Substitutions in a nanobody designed against Bacteroides 1,4-dihydroxy-2-naphthoyl-CoA hydrolase

Target hydrolase: MGNLGIQYTYASSGRIEAVMPVDKRTRQPFGILHGGATLALAETVAGMGSILICEPDEIIVGMQVSGNHLSSAHEGDTVRAVGTIIHKGRSSHVWNVDVFTSTDKLISSIRVVNSVLKKK

Starting nanobody: QVQLQESGGGLVQAGGSLRLSCAASGTTFSENSMGWYRQAPGKERELVAGIFTNGSLIYADSVKSRFTISRDNAKNTVYLQMNSLKPEDTAVYYCAAIMDGPVPTSYWGQGTQVTVSS

Predicted complex (target, then binder):
């Protein structure tokens, strides 16, 4: 989390928001201007969202991340992720994570599924 | 073994203040995100305040400006300063720690009762 500069800015039951700078850590050489870094951000945000709302006897394990990359952000910008829970089930949480530029342009819309397991 | 112990709860009149403490053993707080939760009878547990490993702070809207979370890593302790208490703040307050990892792990205290009388 600190390696990508992610900072949480809001959390409540079923909603979590964070910001992430676009710099060398999040861009080339991996084509991350529109892809890999936004997926990592979404996984991170949804994972924390699930941890914050799960029961004391539960653990959260990432299961699937999928989404649409609609546009790019450029180095020097700070993107904002908005995670909203769609389904809080006994064995899974489904989050939608939308990622915006600093000018509120939607650049990615990502679905994250987390498995909910019981501690022994 | 990670253990969390809350203290500082009790009965207080509306408008009063309390300071909750949560001490940890078996882990180092600097490696954990910490949170305070509360649960009133018949209600779901809710996040009240959180402090993340990177120093970010989060508060529930209902307690913003009245409650302050802080931590003292040298004492392995997290605090919740609760000012301007209202009867609606009556609940059992729980401290929680989240240890990051491939399978993130949470640890919880047993809770401390806060009762705010009118």
């Amino acid at each position: 989390m600190g390696n990508l500069g992610i900072q949480y800015t809001y959390a409540s039951s079923g909603r979590i928001e964070a910001v992430m700078p676009v710099d060398k850590r999040t861009r080339q050489p991996f084509g991350i201007l529109h892809g890999g870094a936004t997926l990592a951000l979404a996984e991170t945000v949804a994972g924390m969202g699930s941890i914050l709302i799960c029961e004391p006897d539960e653990i959260i394990v990432g299961m699937q991340v999928s989404g649409n990359h609609l546009s790019s952000a450029h180095e020097g910008d700070t993107v904002r992720a908005v995670g909203t829970i769609i389904h809080k089930g006994r064995s899974s949480h489904v989050w939608n994570v939308d990622v915006f530029t600093s000018t509120d342009k939607l650049i990615s819309s990502i679905r994250v599924v987390n498995s909910v397991l019981k501690k022994k | 073994q990670v253990q969390l112990q809350e203290s500082g709860g009790g009965l207080v009149q509306a408008g009063g203040s309390l300071r909750l403490s949560c001490a940890a053993s078996g882990t180092t707080f600097s490696e954990n995100s910490m949170g305070w939760y509360r649960q009133a009878p018949g209600k779901e547990r809710e996040l009240v305040a959180g402090i993340f490993t990177n120093g970010s702070l989060i508060y529930a809207d209902s307690v913003k400006s009245r409650f302050t979370i802080s931590r003292d890593n040298a004492k392995n302790t997290v605090y919740l300063q609760m000012n301007s208490l209202k009867p609606e703040d009556t609940a059992v307050y729980y401290c929680a720690a989240i240890m990051d990892g491939p399978v993130p792990t949470s640890y919880w205290g047993q809770g401390t009762q806060v009762t705010v009388s009118s």

The site comprises a target helix bearing M48, I51 and L52, strand residues Y8 to A11 and I59, and loop residues C54 to P56 and K119. The nanobody's CDR2 lies along the Y8 strand, while CDR3 meets target I51, I59 and K119. From the framework, Y37 and L47 contact target L52, R45 forms a salt bridge with target E55, and W108 rests against target P56. Residues are numbered sequentially along each chain, without an antibody numbering scheme.

All structures and outcomes here are computational predictions, and binding has not been measured. Each candidate is made from and compared with the working design, the best so far, which is initially the starting nanobody.

1. I58Y in CDR2 with S106W in CDR3 ranks far lower. In the working design, I58 lies against target T9, Y10 and A11, and S106 hydrogen-bonds to target K119. The candidate cannot be placed reliably on the target, so its contacts are unknown. Tryptophan may be too large for the serine's position, but either substitution could be responsible.

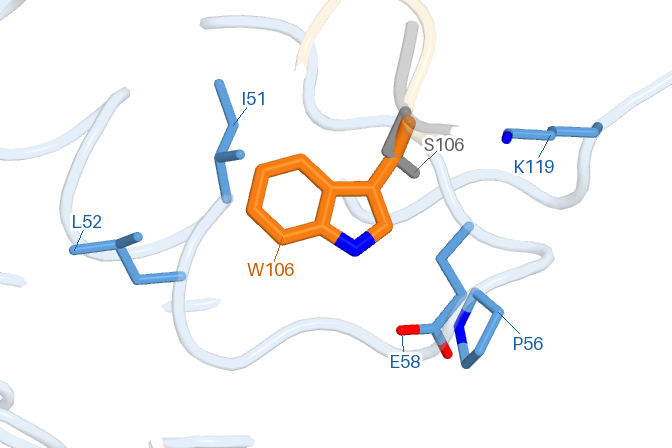
Binder S106W, with the old side chain in gray, the new one in orange, and target I51, L52, P56, E58 and K119 in blue. Each close-up shows one of several predicted models, with close polar atoms joined by dashes; the text goes by what most predictions agree on, which may be fewer bonds.

2. With T105Q and S106Y, both in CDR3, predicted binding is much weaker. The original T105 only grazes target K119, whereas S106 hydrogen-bonds to it. No dependable binding mode emerges, and the feature shared with the previous candidate, an aromatic residue at 106, suggests limited room there.

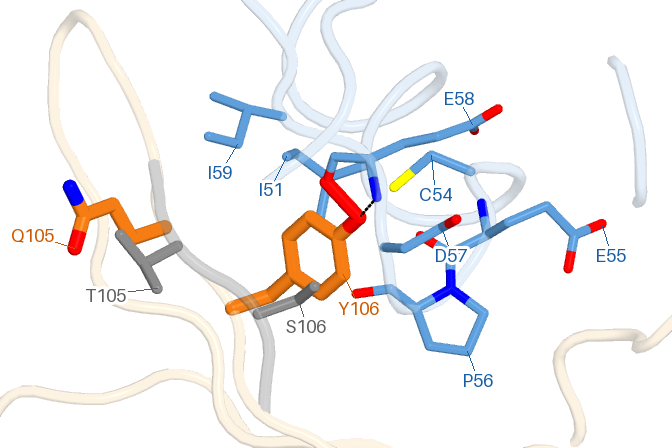
Binder S106Y and T105Q beside target I51 and C54 through I59.

3. The pair I58F (CDR2) and T105R (CDR3) ranks higher and becomes the working design. F58 keeps contact with target A11 but leaves T9 and Y10, and R105 finds no stable partner. The nanobody shifts: its F52 gains target Y10 and A11, and its N54 hydrogen-bonds to the target backbone at Y8 instead of I6. This reseating of CDR2 may underlie the gain, which cannot be assigned to either substitution alone.

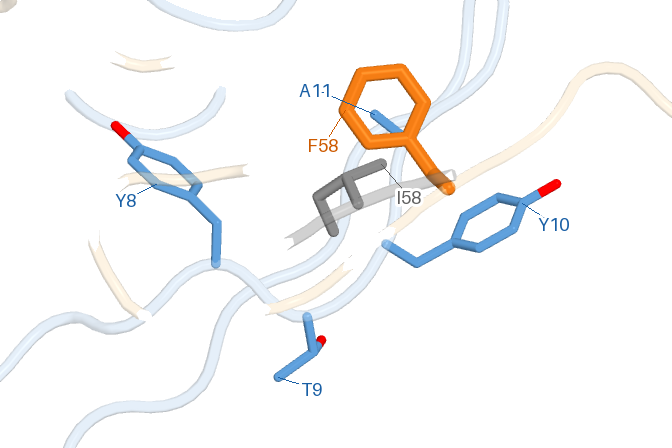
Binder I58F beside target Y8, T9, Y10 and A11.

4. S56G in CDR2 is expected to reduce affinity. The serine hydrogen-bonds to the backbone of target Y8, while glycine makes no lasting contact. Binder N54 also loses its bond to that backbone, and packing against target Y10 and L52 diminishes, although binder R45 gains a bond to the backbone of target C54. The hydroxyl probably helps hold CDR2 against the strand.

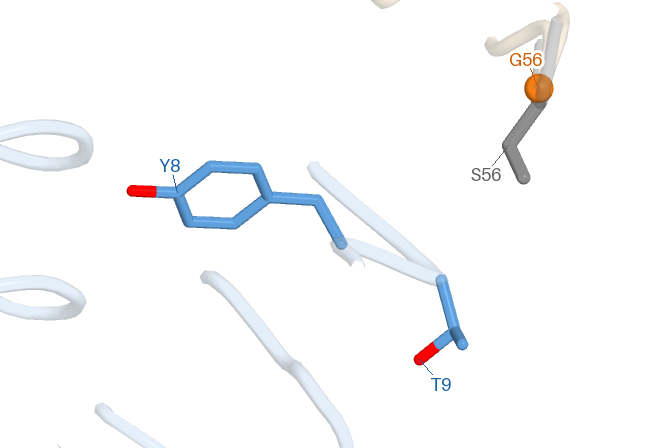
Binder S56G next to target Y8 and T9.

5. Combining F52V in CDR2 with I98L in CDR3 makes predicted binding far weaker. Beforehand, F52 spans target Y8, Y10, A11 and M48, and I98 meets target M48 and I51. Valine is unlikely to cover the same surface as the ring, but the new complex is too uncertain to interpret, and leucine may also contribute.

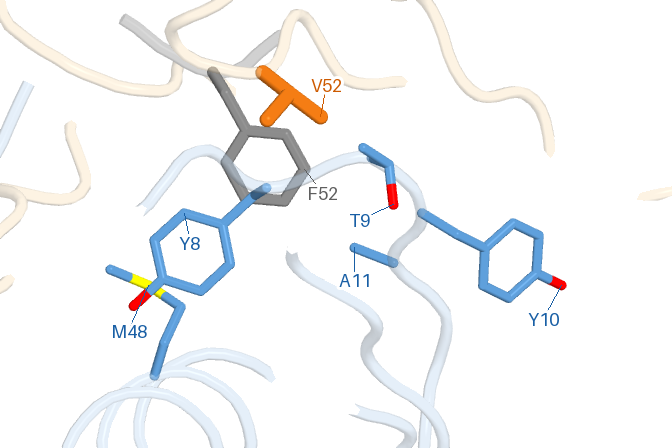
Binder F52V with target Y8 through A11 and M48.

6. A candidate carrying S56T (CDR2) and D100V (CDR3) ranks lower. Threonine preserves the serine's bond to the target Y8 backbone and adds packing against T9. Binder D100 brushes target Y8 and M48, and V100 brushes only M48. These small differences do not explain the decline.

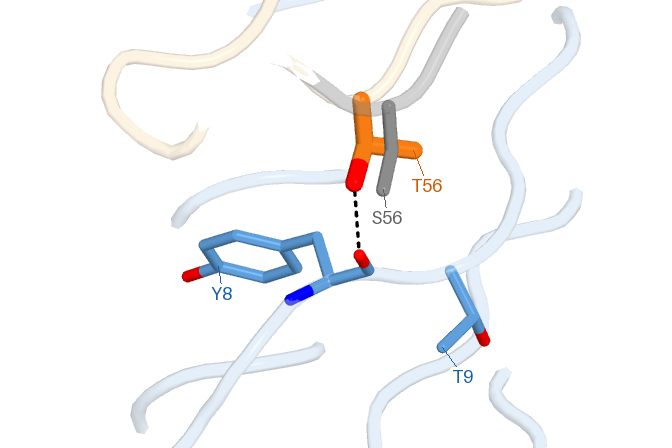
Binder S56T next to target Y8 and T9.

7. F52L and L57I, both in CDR2, are expected to reduce affinity sharply. L57 has no persistent target contact, whereas F52 sits against both the Y8 strand and M48 of the target. Loss of the flat aromatic ring is therefore the likelier cause, though there is no trustworthy model of the new complex to support this.

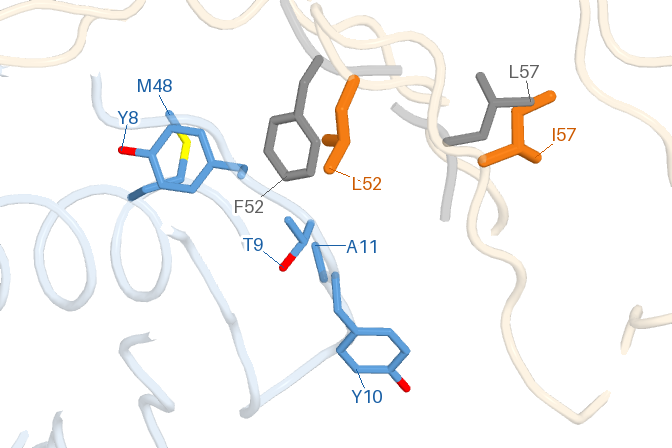
Binder F52L and L57I with target Y8 through A11 and M48.

8. I98V in CDR3 ranks far lower. Valine, like isoleucine, contacts target M48 and I51, and the contact that disappears is between binder F52 and target Y10. The shorter side chain may fill the space against the helix less well, but the contacts hardly account for so large an effect.

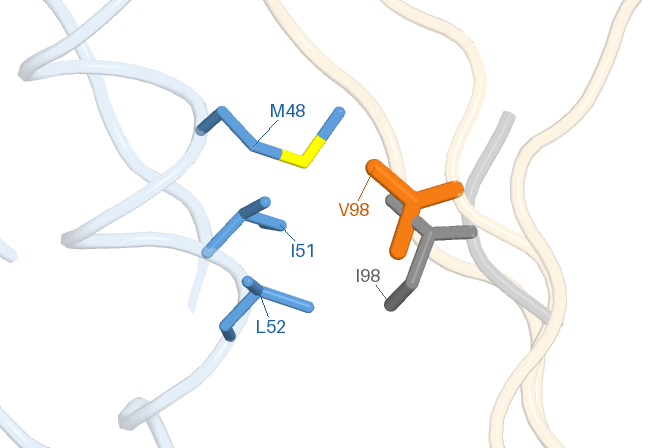
Binder I98V against target M48, I51 and L52.

9. P104W in CDR3 is expected to enhance affinity and is carried forward. Proline reaches only target I51. Tryptophan covers T44, G47, M48 and I51 on the target helix and I60 on a strand, and its backbone hydrogen-bonds to that of I60. The broad indole plausibly buries more nonpolar surface, helped by the absence of a side chain at target G47. Binder L47, N54 and V103 also gain contacts with target L52, Q7 and V61, respectively, while F52 loses target Y10.

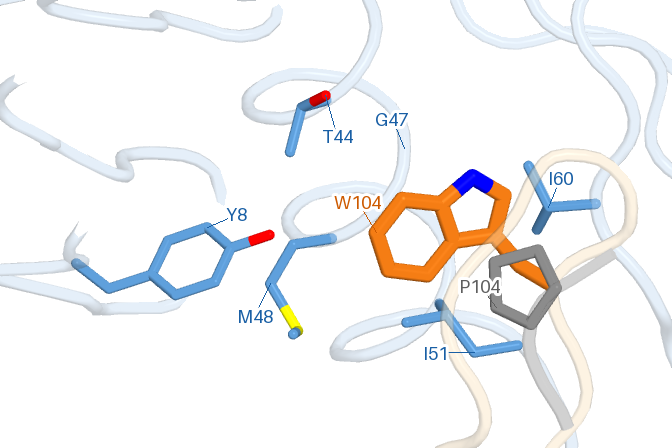
Binder P104W among target Y8, T44, G47, M48, I51 and I60.

10. N54R in CDR2 leaves predicted binding essentially unchanged and is not retained. Asparagine lies against target Q7, while arginine reaches target G5 and approaches the positive charge of target R25. Any benefit from the new packing may be offset by repulsion or by loss of the old contact.

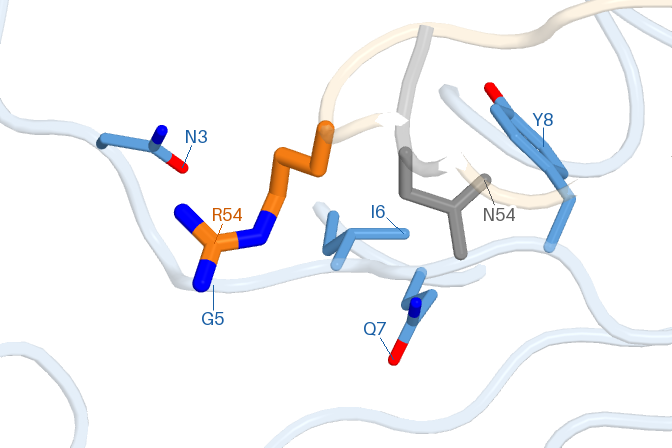
Binder N54R near target N3 and G5 through Y8.

11. With F52Y (CDR2) and R105K (CDR3), predicted binding is weaker. Both replacements keep their predecessors' target partners: Y8 and M48 for position 52, and I59 for position 105. The contacts thus offer no explanation, although a tyrosine hydroxyl could be costly to bury in nonpolar surroundings.

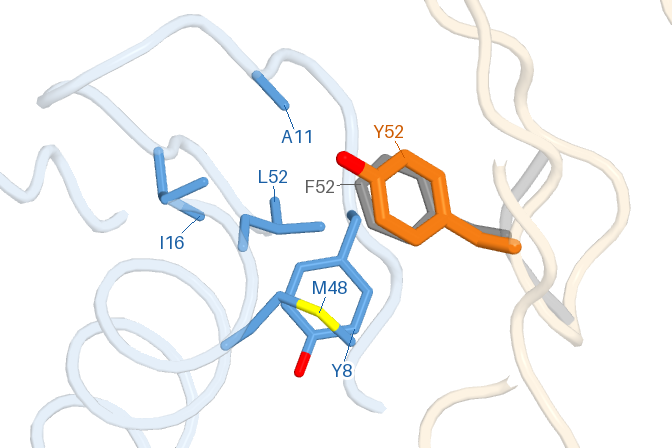
Binder F52Y among target Y8, A11, I16, M48 and L52.

12. Introducing F58P in CDR2 and I98P in CDR3 gives a candidate that ranks much lower. P58 retains target A11 and adds Y10, while P98 keeps target M48 and I51 but loses L52. Binder L47 also leaves target L52, and V103 gains target I59. Poorer coverage of the helix could matter, as could the backbone constraint imposed by either proline.

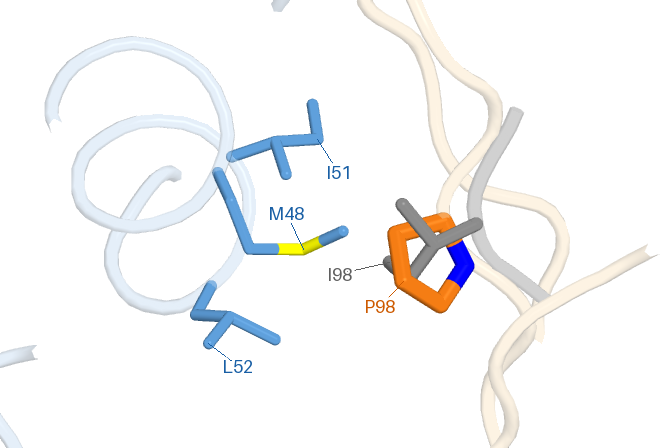
Binder I98P against target M48, I51 and L52.

13. F52Y (CDR2) together with S106Y (CDR3) is expected to reduce affinity greatly. In the working design, F52 contacts target Y8 and M48, and S106 sits against target I51 with its backbone bonded to target K119. The candidate's placement is unresolved. The drop exceeds that of F52Y with R105K, consistent with crowding at 106.

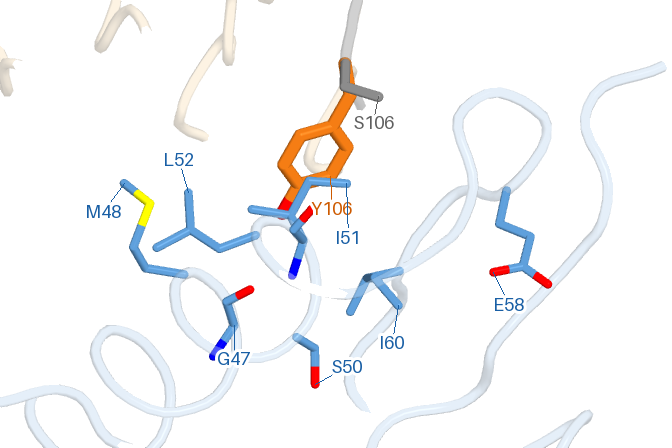
Binder S106Y, overlaid on the working design's pose, near target G47, M48, S50, I51, L52, E58 and I60.

14. Pairing F52Y (CDR2) with W104L (CDR3) ranks far lower. The substitutions alter the ring facing target Y8 and M48 and remove the indole spanning the target helix and I60, and no reliable complex is obtained. Leucine probably cannot cover the same area, although its effect is not isolated.

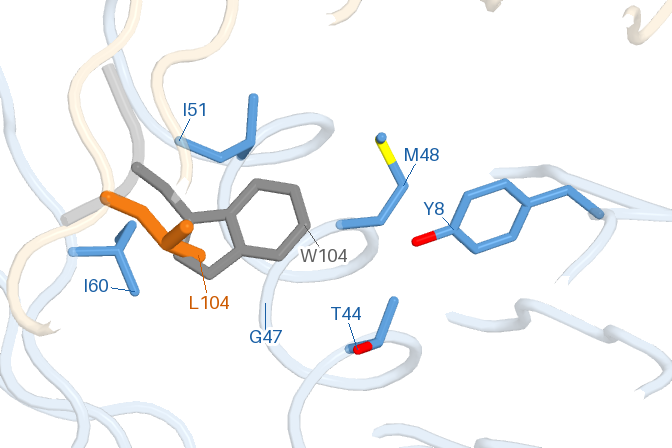
Binder W104L among target Y8, T44, G47, M48, I51 and I60.

15. For F52I in CDR2 with I98Q in CDR3, predicted binding is much weaker. Both positions lose target M48, and 98 also loses L52, leaving I52 on target Y8 and Q98 on target I51. A smaller residue and a polar one appear to cover this hydrophobic helix face poorly, though their shares of the loss are unknown.

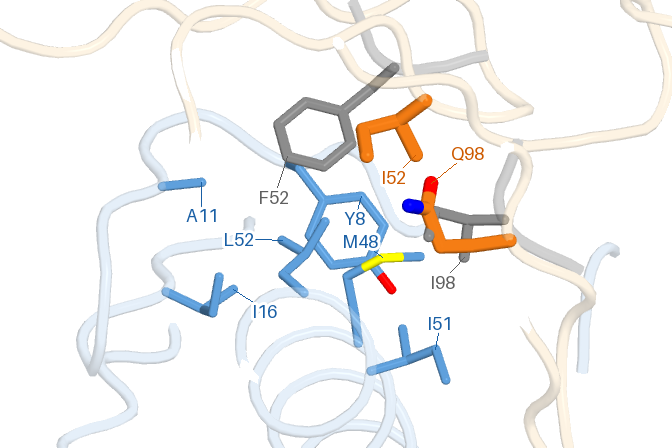
Binder F52I and I98Q with target Y8, A11, I16, M48, I51 and L52.

16. V103I and R105T, both in CDR3, rank higher and enter the working design. Isoleucine retains valine's contact with target V61. Arginine's packing against target I59 gives way to glancing contacts between the restored threonine and target I51, I59 and K119, and binder L47 loses target L52. A fuller fit against V61 is possible, but the contacts do not establish why the pair helps.

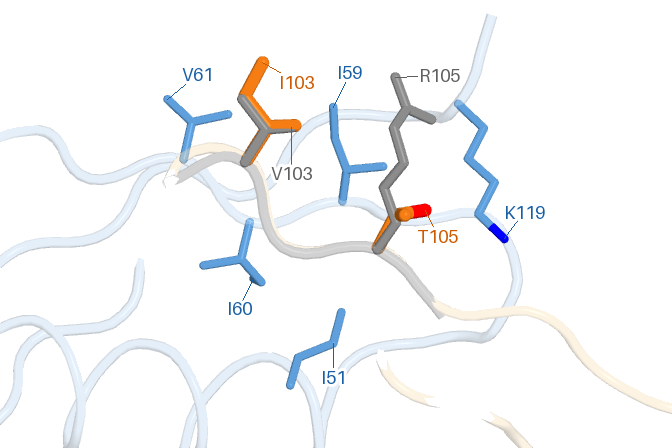
Binder V103I and R105T near target I51, I59, I60, V61 and K119.

17. N54S with F58V, both in CDR2, ranks about the same and is not retained. Serine gives up asparagine's bond to the target Y8 backbone and only skims I6 and Q7. Valine meets target Y8, T9 and Y10, where phenylalanine meets A11 and L52. Binder F52 loses target A11, while L47 and T105 gain target L52 and I59, respectively, so gains and losses may cancel.

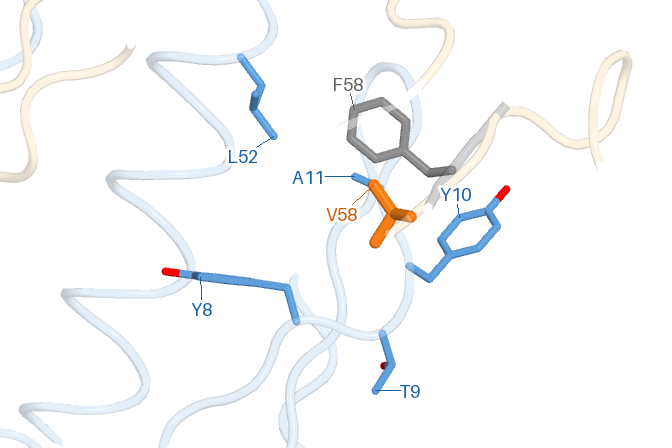
Binder F58V beside target Y8 through A11 and L52.

The best design overall is candidate 16, which carries I58F, V103I and P104W and ranks far higher than the starting nanobody. Its interface is predicted with confidence.

Final nanobody: QVQLQESGGGLVQAGGSLRLSCAASGTTFSENSMGWYRQAPGKERELVAGIFTNGSLFYADSVKSRFTISRDNAKNTVYLQMNSLKPEDTAVYYCAAIMDGPIWTSYWGQGTQVTVSS

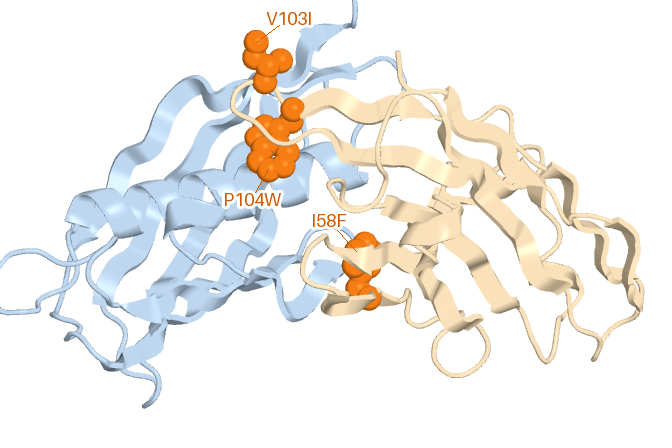
The final complex, with the target in pale blue, the binder in pale orange, and the side chains changed by I58F, V103I and P104W as orange spheres.

The predictions favor hydrophobic coverage of the target helix around M48, I51 and L52. Single substitutions support tryptophan over proline at binder position 104 and isoleucine over valine at 98. Phenylalanine at 52 and isoleucine at 103, the latter facing target V61, are also favored, though only on evidence from paired changes. Around this core, the preferred design keeps serine at 56 to bond with the target Y8 backbone, a small residue at 106 beside target I51 and K119, and the unvaried framework contacts of Y37, R45 and W108. Binder positions 54 and 58 allow some variation. The predictions disfavor glycine at 56 and valine at 98 and, less directly, aromatics at 106, any tested replacement of F52, leucine at 104, and leucine, proline or glutamine at 98.